# Side-chain changes in a minibinder against an Ahrensia head-tail adaptor protein

Target, the Ahrensia head-tail adaptor protein (possibly a single domain of it): MMKPLYLDAGAFRDLLSMEQNDQIEDGYGGYVDDWSPVSQNWARIVPARADFSVRAEVNEANYTHIIDLRQPVAADVSMRFVAGGDTRHFTILAVYDPDETGRYLRCICRKEGESA

Starting binder, a helical minibinder of 71 residues: SRKREFFRKMSKIAKEVLEELGLSEEEREIVSSNEFPEHLDKYIEEQGYKASDEEIRKEVKKIAKEILAKN

Predicted starting complex, target first:
Amino acid sequence: MMKPLYLDAGAFRDLLSMEQNDQIEDGYGGYVDDWSPVSQNWARIVPARADFSVRAEVNEANYTHIIDLRQPVAADVSMRFVAGGDTRHFTILAVYDPDETGRYLRCICRKEGESA
Amino acid sequence: SRKREFFRKMSKIAKEVLEELGLSEEEREIVSSNEFPEHLDKYIEEQGYKASDEEIRKEVKKIAKEILAKN
Repeated sequence: MMKPLYLDAGAFRDLLSMEQNDQIEDGYGGYVDDWSPVSQNWARIVPARADFSVRAEVNEANYTHIIDLRQPVAADVSMRFVAGGDTRHFTILAVYDPDETGRYLRCICRKEGESA
Repeated sequence: SRKREFFRKMSKIAKEVLEELGLSEEEREIVSSNEFPEHLDKYIEEQGYKASDEEIRKEVKKIAKEILAKN
């Protein structure tokens, strides 16, 4: 059994919109993305460079942020997060339960447009 | 779409209002409960994704105060 993870409740201080991609045909035999909101969730957002222990754990070369949510939440790699007032979004690269207790869902994310 | 724009507006305004309230760290922990987004989701549905910024700001403040008062 993994050690339980105890995250400070006050660290979940960003209200993020979780969006689902409803792909729409473009009329040329292809698709375009159509993102629609499904829920709002308090989130703990940590830049990757600020959490060395997760960096050693994760095999994703280009992630920029760790976004933790409290369960229940149905986040998966087909979805994304958007912060209010921000024109960029967080693409979800991986999702897992960091301590397998059912309390948290850890999303490994890349903020689009970062470092451009 | 109107739903996407409304959700993003709600999220932006909620962040702004909570910052304006000047909450202590303890108060911020209390407001960050799952109850807050549950109340917001209910409000969004009741409004049919139509509300002015002023109405949204009032509702966010109301939800925060109700949650704080329980504690």

The site on the target was built largely from strands, including Leu15, Glu19, the stretch from Trp35 to Trp42, Arg70, Arg80 and Ala83. Loops contributed Arg13, Gln71, Pro72 and Gly84 to Asp86. In the starting complex, the binder's first helix lay across the strands, its second met target Arg13, and residues from all three of its helices gathered around target Trp42.

All structures and binding effects described here were computed, and however plausible, none was measured. Each mutant was made from, and compared with, the best design at that point, called the parent.

## 1. Leu18Phe

Leu18, in the binder's first helix, packed against target Trp42. Its replacement by phenylalanine was predicted to destabilize the complex, and the starting design remained the parent. The mutant could not be placed on the target with confidence, so its contacts are unknown. Aromatic rings often pack well on tryptophan, but the space here may have been too tight for a larger, more rigid side chain.

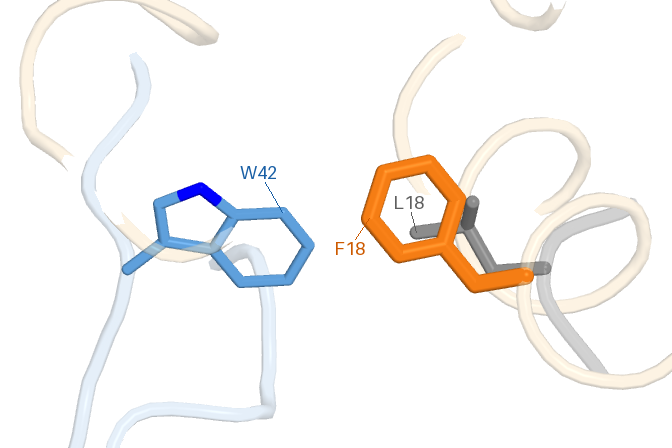
Leu18Phe beside target Trp42, with the old side chain in gray, the new one in orange and target residues in blue. These views use one predicted model apiece and draw its polar contacts as dashes; the text goes by what most predictions agree on, which may be fewer bonds.

## 2. Ser11Glu

Binder Ser11, also in the first helix, formed a hydrogen bond to the backbone of target Leu15. Glutamate at this position was computed to be strongly favorable, and the mutant became the parent.

Glu11 packed on target Ala83 and hydrogen-bonded to the backbone of Gly84 and Gly85. A carboxylate is a good acceptor for exposed backbone amides, and the longer side chain probably reached a loop that serine could not. Binder Arg4 also gained salt bridges to target Glu19 and Asp86 while releasing the backbone of Trp35, so some of the benefit may have come from a better seating of the helix.

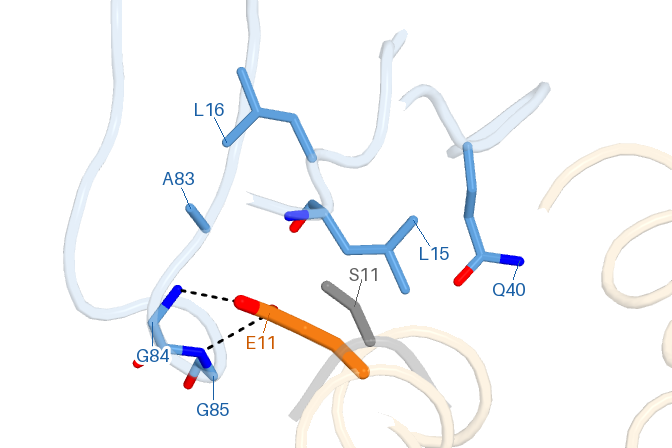
Ser11Glu with target Leu15, Gln40, Ala83, Gly84 and Gly85.

## 3. Ser33Asp

Ser33 lay in the loop between the binder's second and third helices, where its backbone hydrogen-bonded to target Trp42. The change to aspartate was expected to hurt binding severely and was discarded. No reliable binding arrangement emerged, which left the cause open. A charged side chain may have been costly to bury, or may have distorted the turn that presented the backbone to the target.

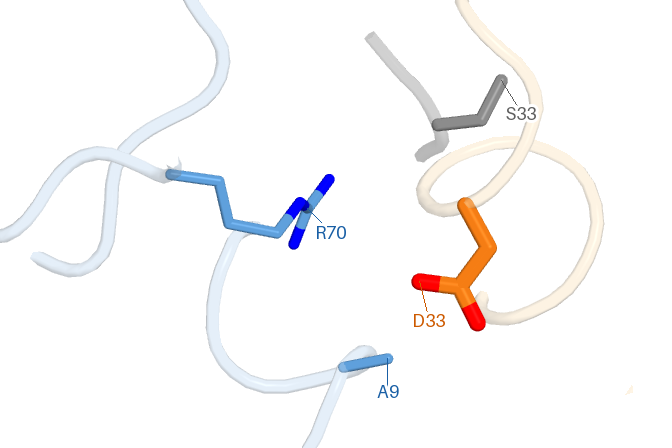
Ser33Asp with target Ala9 and Arg70.

## 4. Asn34Tyr

At the start of the binder's third helix, Asn34 only grazed target Arg70, Gln71 and Pro72. The tyrosine mutant was far inferior by the score, and the parent was retained.

Tyr34 packed on target Pro72, ordinarily an agreeable pairing. Elsewhere, however, binder Lys3 lost its hydrogen bond to target Ser36, Arg8 left target Asp86, and Arg28 left target Trp42. Making room for the ring probably shifted the binder at the expense of contacts across the site.

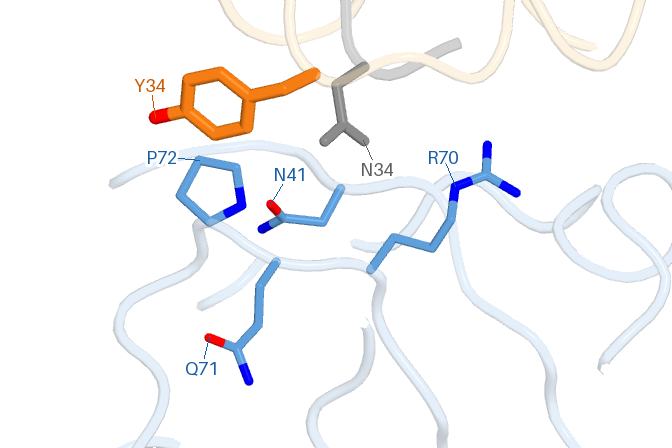
Asn34Tyr with target Asn41, Arg70, Gln71 and Pro72.

## 5. Glu29Asp

Glu29, in the binder's second helix, packed on target Gly10 and lay close to the like charge of target Asp8. Shortening it to aspartate was predicted to stabilize the complex, and this change was carried forward with Ser11Glu.

Asp29 formed a salt bridge with target Arg13 and was no longer close to Asp8. The shorter side chain apparently held the same charge in a better place, exchanging a repulsion for an attraction.

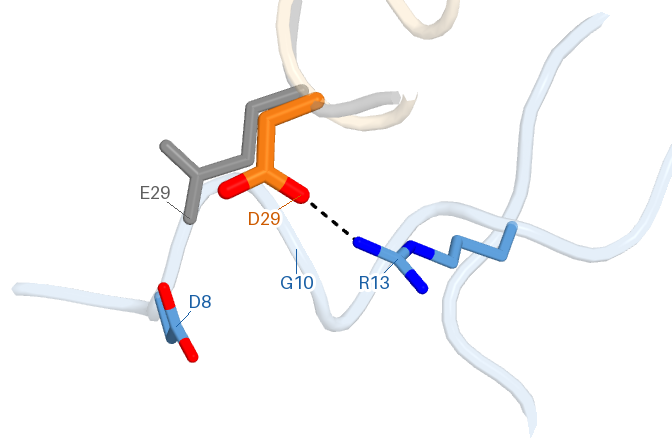
Glu29Asp with target Asp8, Gly10 and Arg13.

## 6. Ser32Tyr

Binder Ser32, at the end of the second helix, packed on target Trp42 and hydrogen-bonded through its backbone to target Arg70. Tyrosine was computed to be about neutral and was not adopted.

Tyr32 kept these contacts and added packing on target Arg13, while binder Asn34 gained a hydrogen bond to the backbone of target Arg70. Binder Arg28, though, lost its hydrogen bond to the Arg13 backbone and its packing on Trp42. The ring seems to have taken over surface that a neighbor already covered.

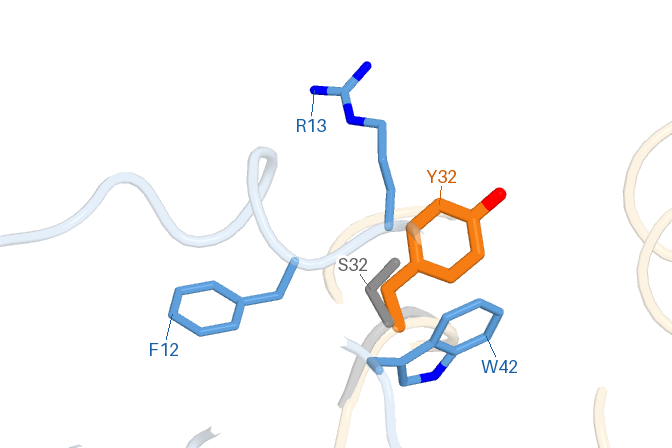
Ser32Tyr with target Phe12, Arg13 and Trp42.

## 7. Arg4Lys

Arg4, early in the binder's first helix, formed salt bridges with target Glu19 and Asp86 and packed on Pro37, close to the like charge of target Arg80. Lysine was computed to be unfavorable, so arginine stayed.

Lys4 packed on target Trp35 and Pro37 and hydrogen-bonded to the Trp35 backbone. It lost the salt bridges yet remained near Arg80. Positive charge alone was evidently insufficient, perhaps because spanning the acidic residues required the longer reach and broad guanidinium group of arginine.

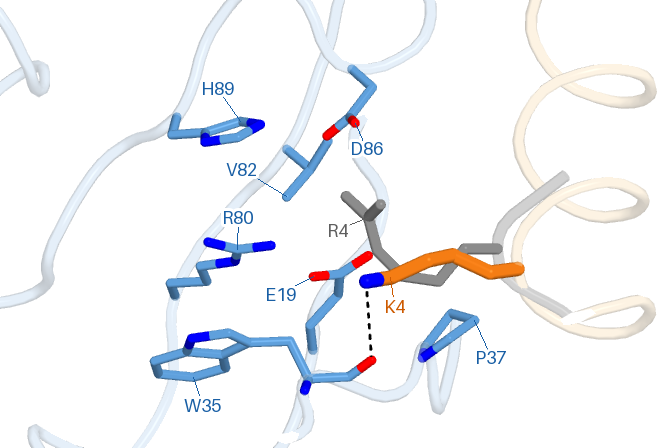
Arg4Lys with target Glu19, Trp35, Pro37, Arg80 and Asp86.

## 8. Phe7Tyr

Phe7 of the binder's first helix rested on target Pro37, Ser39 and Gln40. Adding a hydroxyl to the ring was expected neither to help nor to hurt appreciably, and the parent was kept. Tyr7 packed on the same residues and made no new hydrogen bond to the target, suggesting that the ring did the work in both cases.

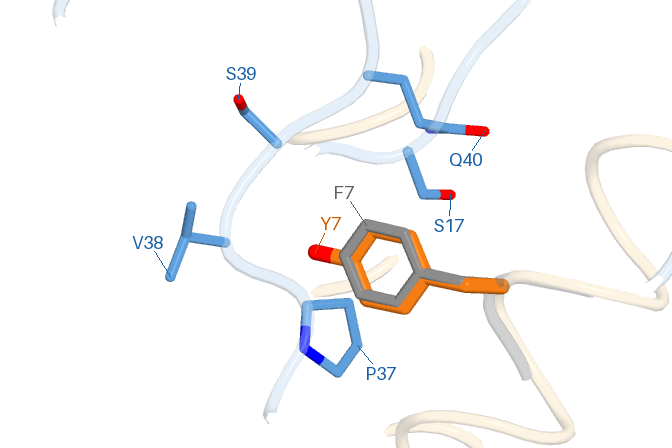
Phe7Tyr with target Pro37, Val38, Ser39 and Gln40.

## 9. Arg4Gln

This change again replaced binder Arg4, the salt-bridge partner of target Glu19 and Asp86, now with a neutral side chain. Glutamine was predicted to destabilize the complex greatly and was rejected.

Gln4 packed on target Pro37 and, like lysine, turned to the backbone of target Trp35. The salt bridges disappeared, as did the hydrogen bond from binder Glu11 to the target Gly85 backbone. Relief of the repulsion with target Arg80 did not compensate. The order of arginine, then lysine, then glutamine suggested that both charge and shape mattered.

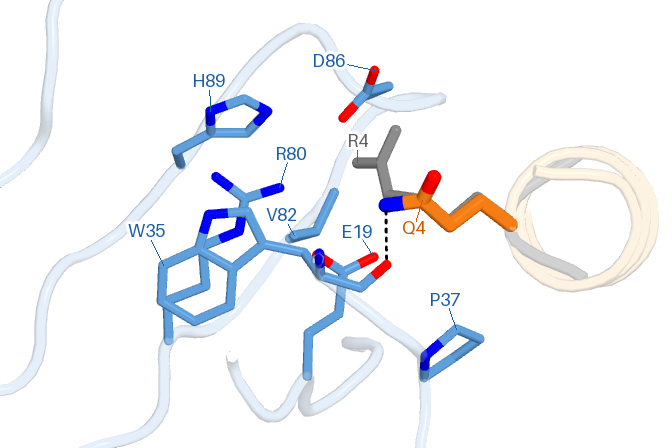
Arg4Gln with target Glu19, Trp35, Pro37, Arg80 and Asp86.

## 10. Asp41Asn

Binder Asp41, in the third helix, packed on target Ser39 and hydrogen-bonded to both the backbone and the side chain of Gln40. The asparagine mutant was superior by the score and became the parent, with Ser11Glu and Glu29Asp still in place.

The new residue kept the packing and the bond to the backbone, but not the bond to the side chain. Contacts around target Gln40 were rearranged: binder Pro37 and Leu40 left it, Met10 packed on it, and Phe7 gained a backbone hydrogen bond to it, along with packing on target Val38. A neutral amide, able to donate as well as accept hydrogen bonds, may have suited this uncharged strand better and freed Gln40 to engage the first helix.

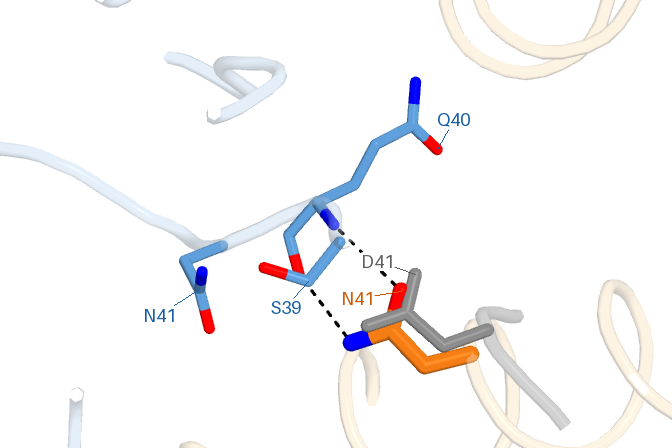
Asp41Asn with target Ser39, Gln40 and Asn41.

## 11. Phe36Tyr

Phe36, in the binder's third helix, packed on target Trp42. Here the added hydroxyl was computed to be highly unfavorable, and phenylalanine was retained.

Tyr36 still packed on Trp42, but the backbone of binder Ser33 lost its hydrogen bond to that residue, and Met10 came away from target Gln40. New contacts from binder Arg4 to the target Trp35 backbone and from Asn34 to target Arg70 did not make up the difference. Unlike position 7, this position was probably too enclosed to accept a polar tip.

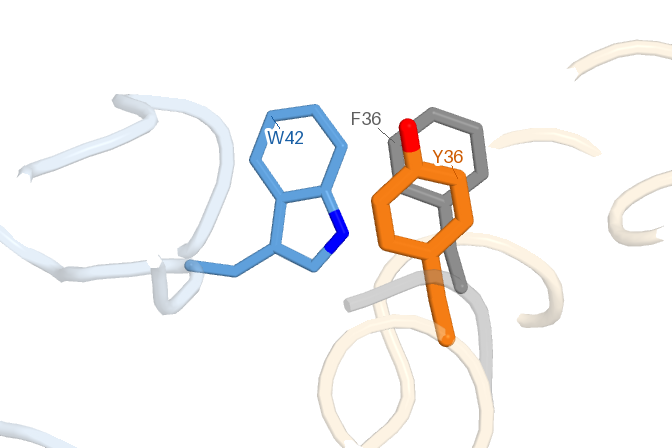
Phe36Tyr beside target Trp42.

## 12. Met10Ala

Met10 of the binder's first helix packed on target Gln40 in the parent. Truncation to alanine was expected to hurt considerably, and the mutant was set aside.

Ala10 scarcely reached Gln40. Binder Arg4 lost its salt bridges and Phe7 left target Val38, while Arg8 took over target Glu19 at the price of approaching Arg80, and Glu11 packed on target Leu15. Such widespread rearrangement suggested that the bulk of methionine helped to position the whole helix.

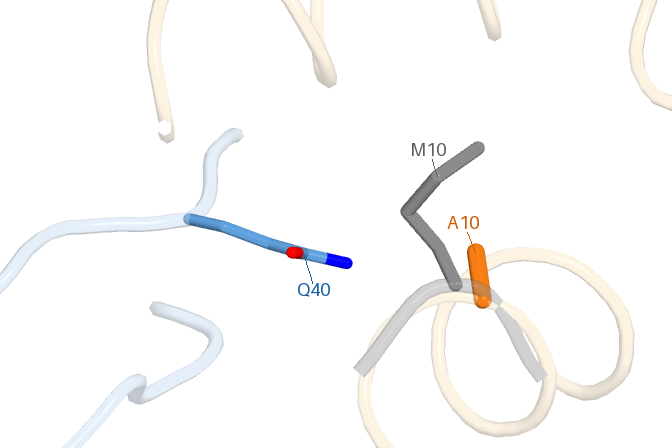
Met10Ala beside target Gln40.

## 13. Ala14Ile

Binder Ala14, one helical turn further along, made only marginal contact with target Leu15. With isoleucine the design was inferior by the score, and the parent stood.

Ile14 did pack on Leu15, as did binder Glu11, and Arg4 gained a hydrogen bond to the target Trp35 backbone. However, Glu11 left target Ala83, Arg4 left target Pro37, and Phe7 lost its backbone hydrogen bond to target Gln40. The branched side chain may have nudged the helix out of position, costing more than the hydrophobic contact returned.

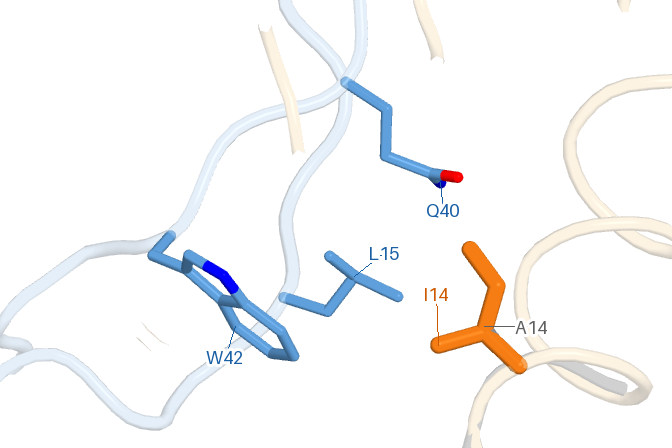
Ala14Ile with target Leu15, Gln40 and Trp42.

## 14. Lys15Leu

In the parent, Lys15 of the binder's first helix had no persistent contact with the target. Leucine left the predicted stability of the complex essentially unchanged and was not carried forward. It packed on target Trp42, but the contacts did not explain why this brought no benefit.

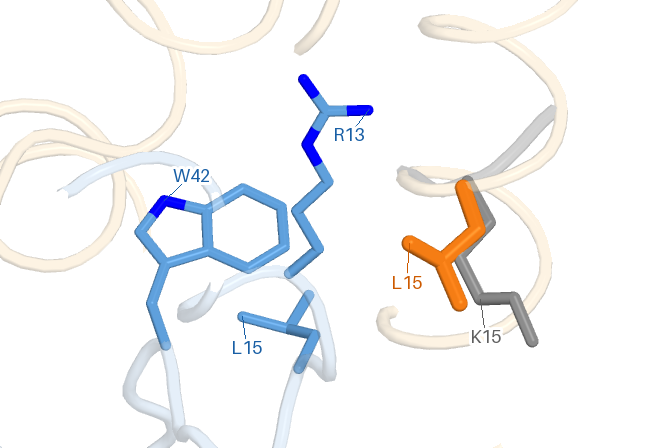
Lys15Leu with target Arg13, Leu15 and Trp42.

## 15. Pro37Thr

Binder Pro37, in the third helix, packed on target Asn41 and Trp42. The threonine mutant was comparable to the parent by the score and did not replace it.

Thr37 extended the packing to target Gln40. Binder Lys3 and Asn34 gained hydrogen bonds to the backbone of target Pro37 and Arg70, respectively, whereas the backbone of binder Ser33 lost its bond to target Trp42. These gains and losses appear to have offset each other.

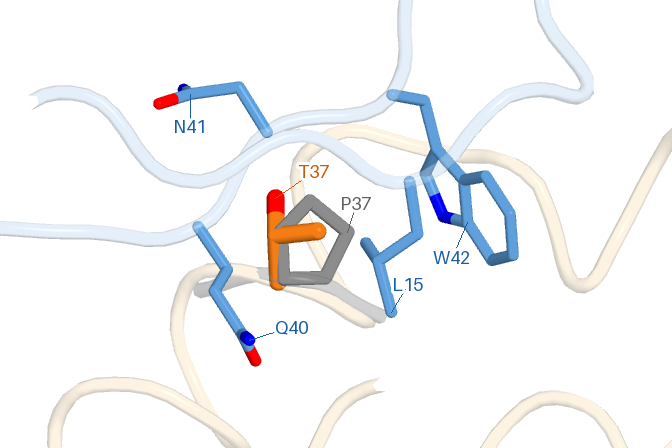
Pro37Thr with target Leu15, Gln40, Asn41 and Trp42.

## 16. Arg8Tyr

Arg8, in the binder's first helix, packed on target Gly85 and Asp86. Tyrosine was computed to be neither favorable nor unfavorable, and the parent was kept.

Tyr8 preserved this packing, reached target Val82 and hydrogen-bonded to Glu19, while binder Lys3 gained a hydrogen bond to the target Pro37 backbone. The added contacts may merely have balanced the removal of a positive charge near acidic target residues.

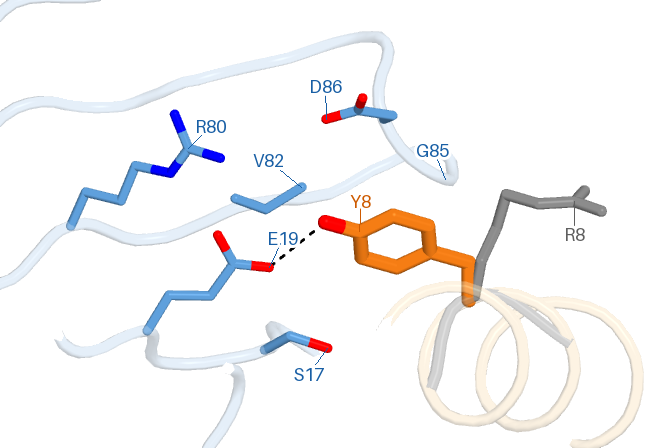
Arg8Tyr with target Glu19, Val82, Gly85 and Asp86.

## The final design

The best design overall was Ser11Glu + Glu29Asp + Asp41Asn. It was far superior to the starting binder by the score, and its interface was modeled with confidence.

Final sequence: SRKREFFRKMEKIAKEVLEELGLSEEERDIVSSNEFPEHLNKYIEEQGYKASDEEIRKEVKKIAKEILAKN

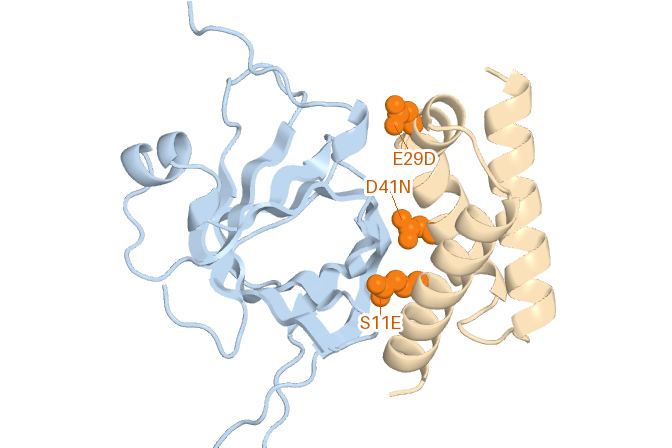
The final complex, with the target in pale blue, the binder in pale orange and the side chains that differ from the start as orange spheres.

## What the predictions favor against this target

The predictions favored precisely placed polar side chains: on the binder, Glu11 reaching the target Gly84–Gly85 backbone, Arg4 spanning target Glu19 and Asp86, and Asp29 joining Glu25 at target Arg13, clear of Asp8. Along the target strand from Pro37 to Gln40, they favored an aromatic ring at binder position 7, the bulk of methionine at 10 and a neutral amide at 41. Target Trp42 was best served by retaining the close-fitting cluster of binder Leu18, Phe36 and Ser33.

The changes to avoid were replacing binder Arg4, truncating Met10, putting an acid at position 33 or a hydroxyl on the ring at 36, and adding bulk at 14, 18 or 34. Binder positions 8, 15, 32 and 37 tolerated the changes tried without gaining from them. Throughout, an added contact tended to bring no predicted benefit when it disturbed those already in place.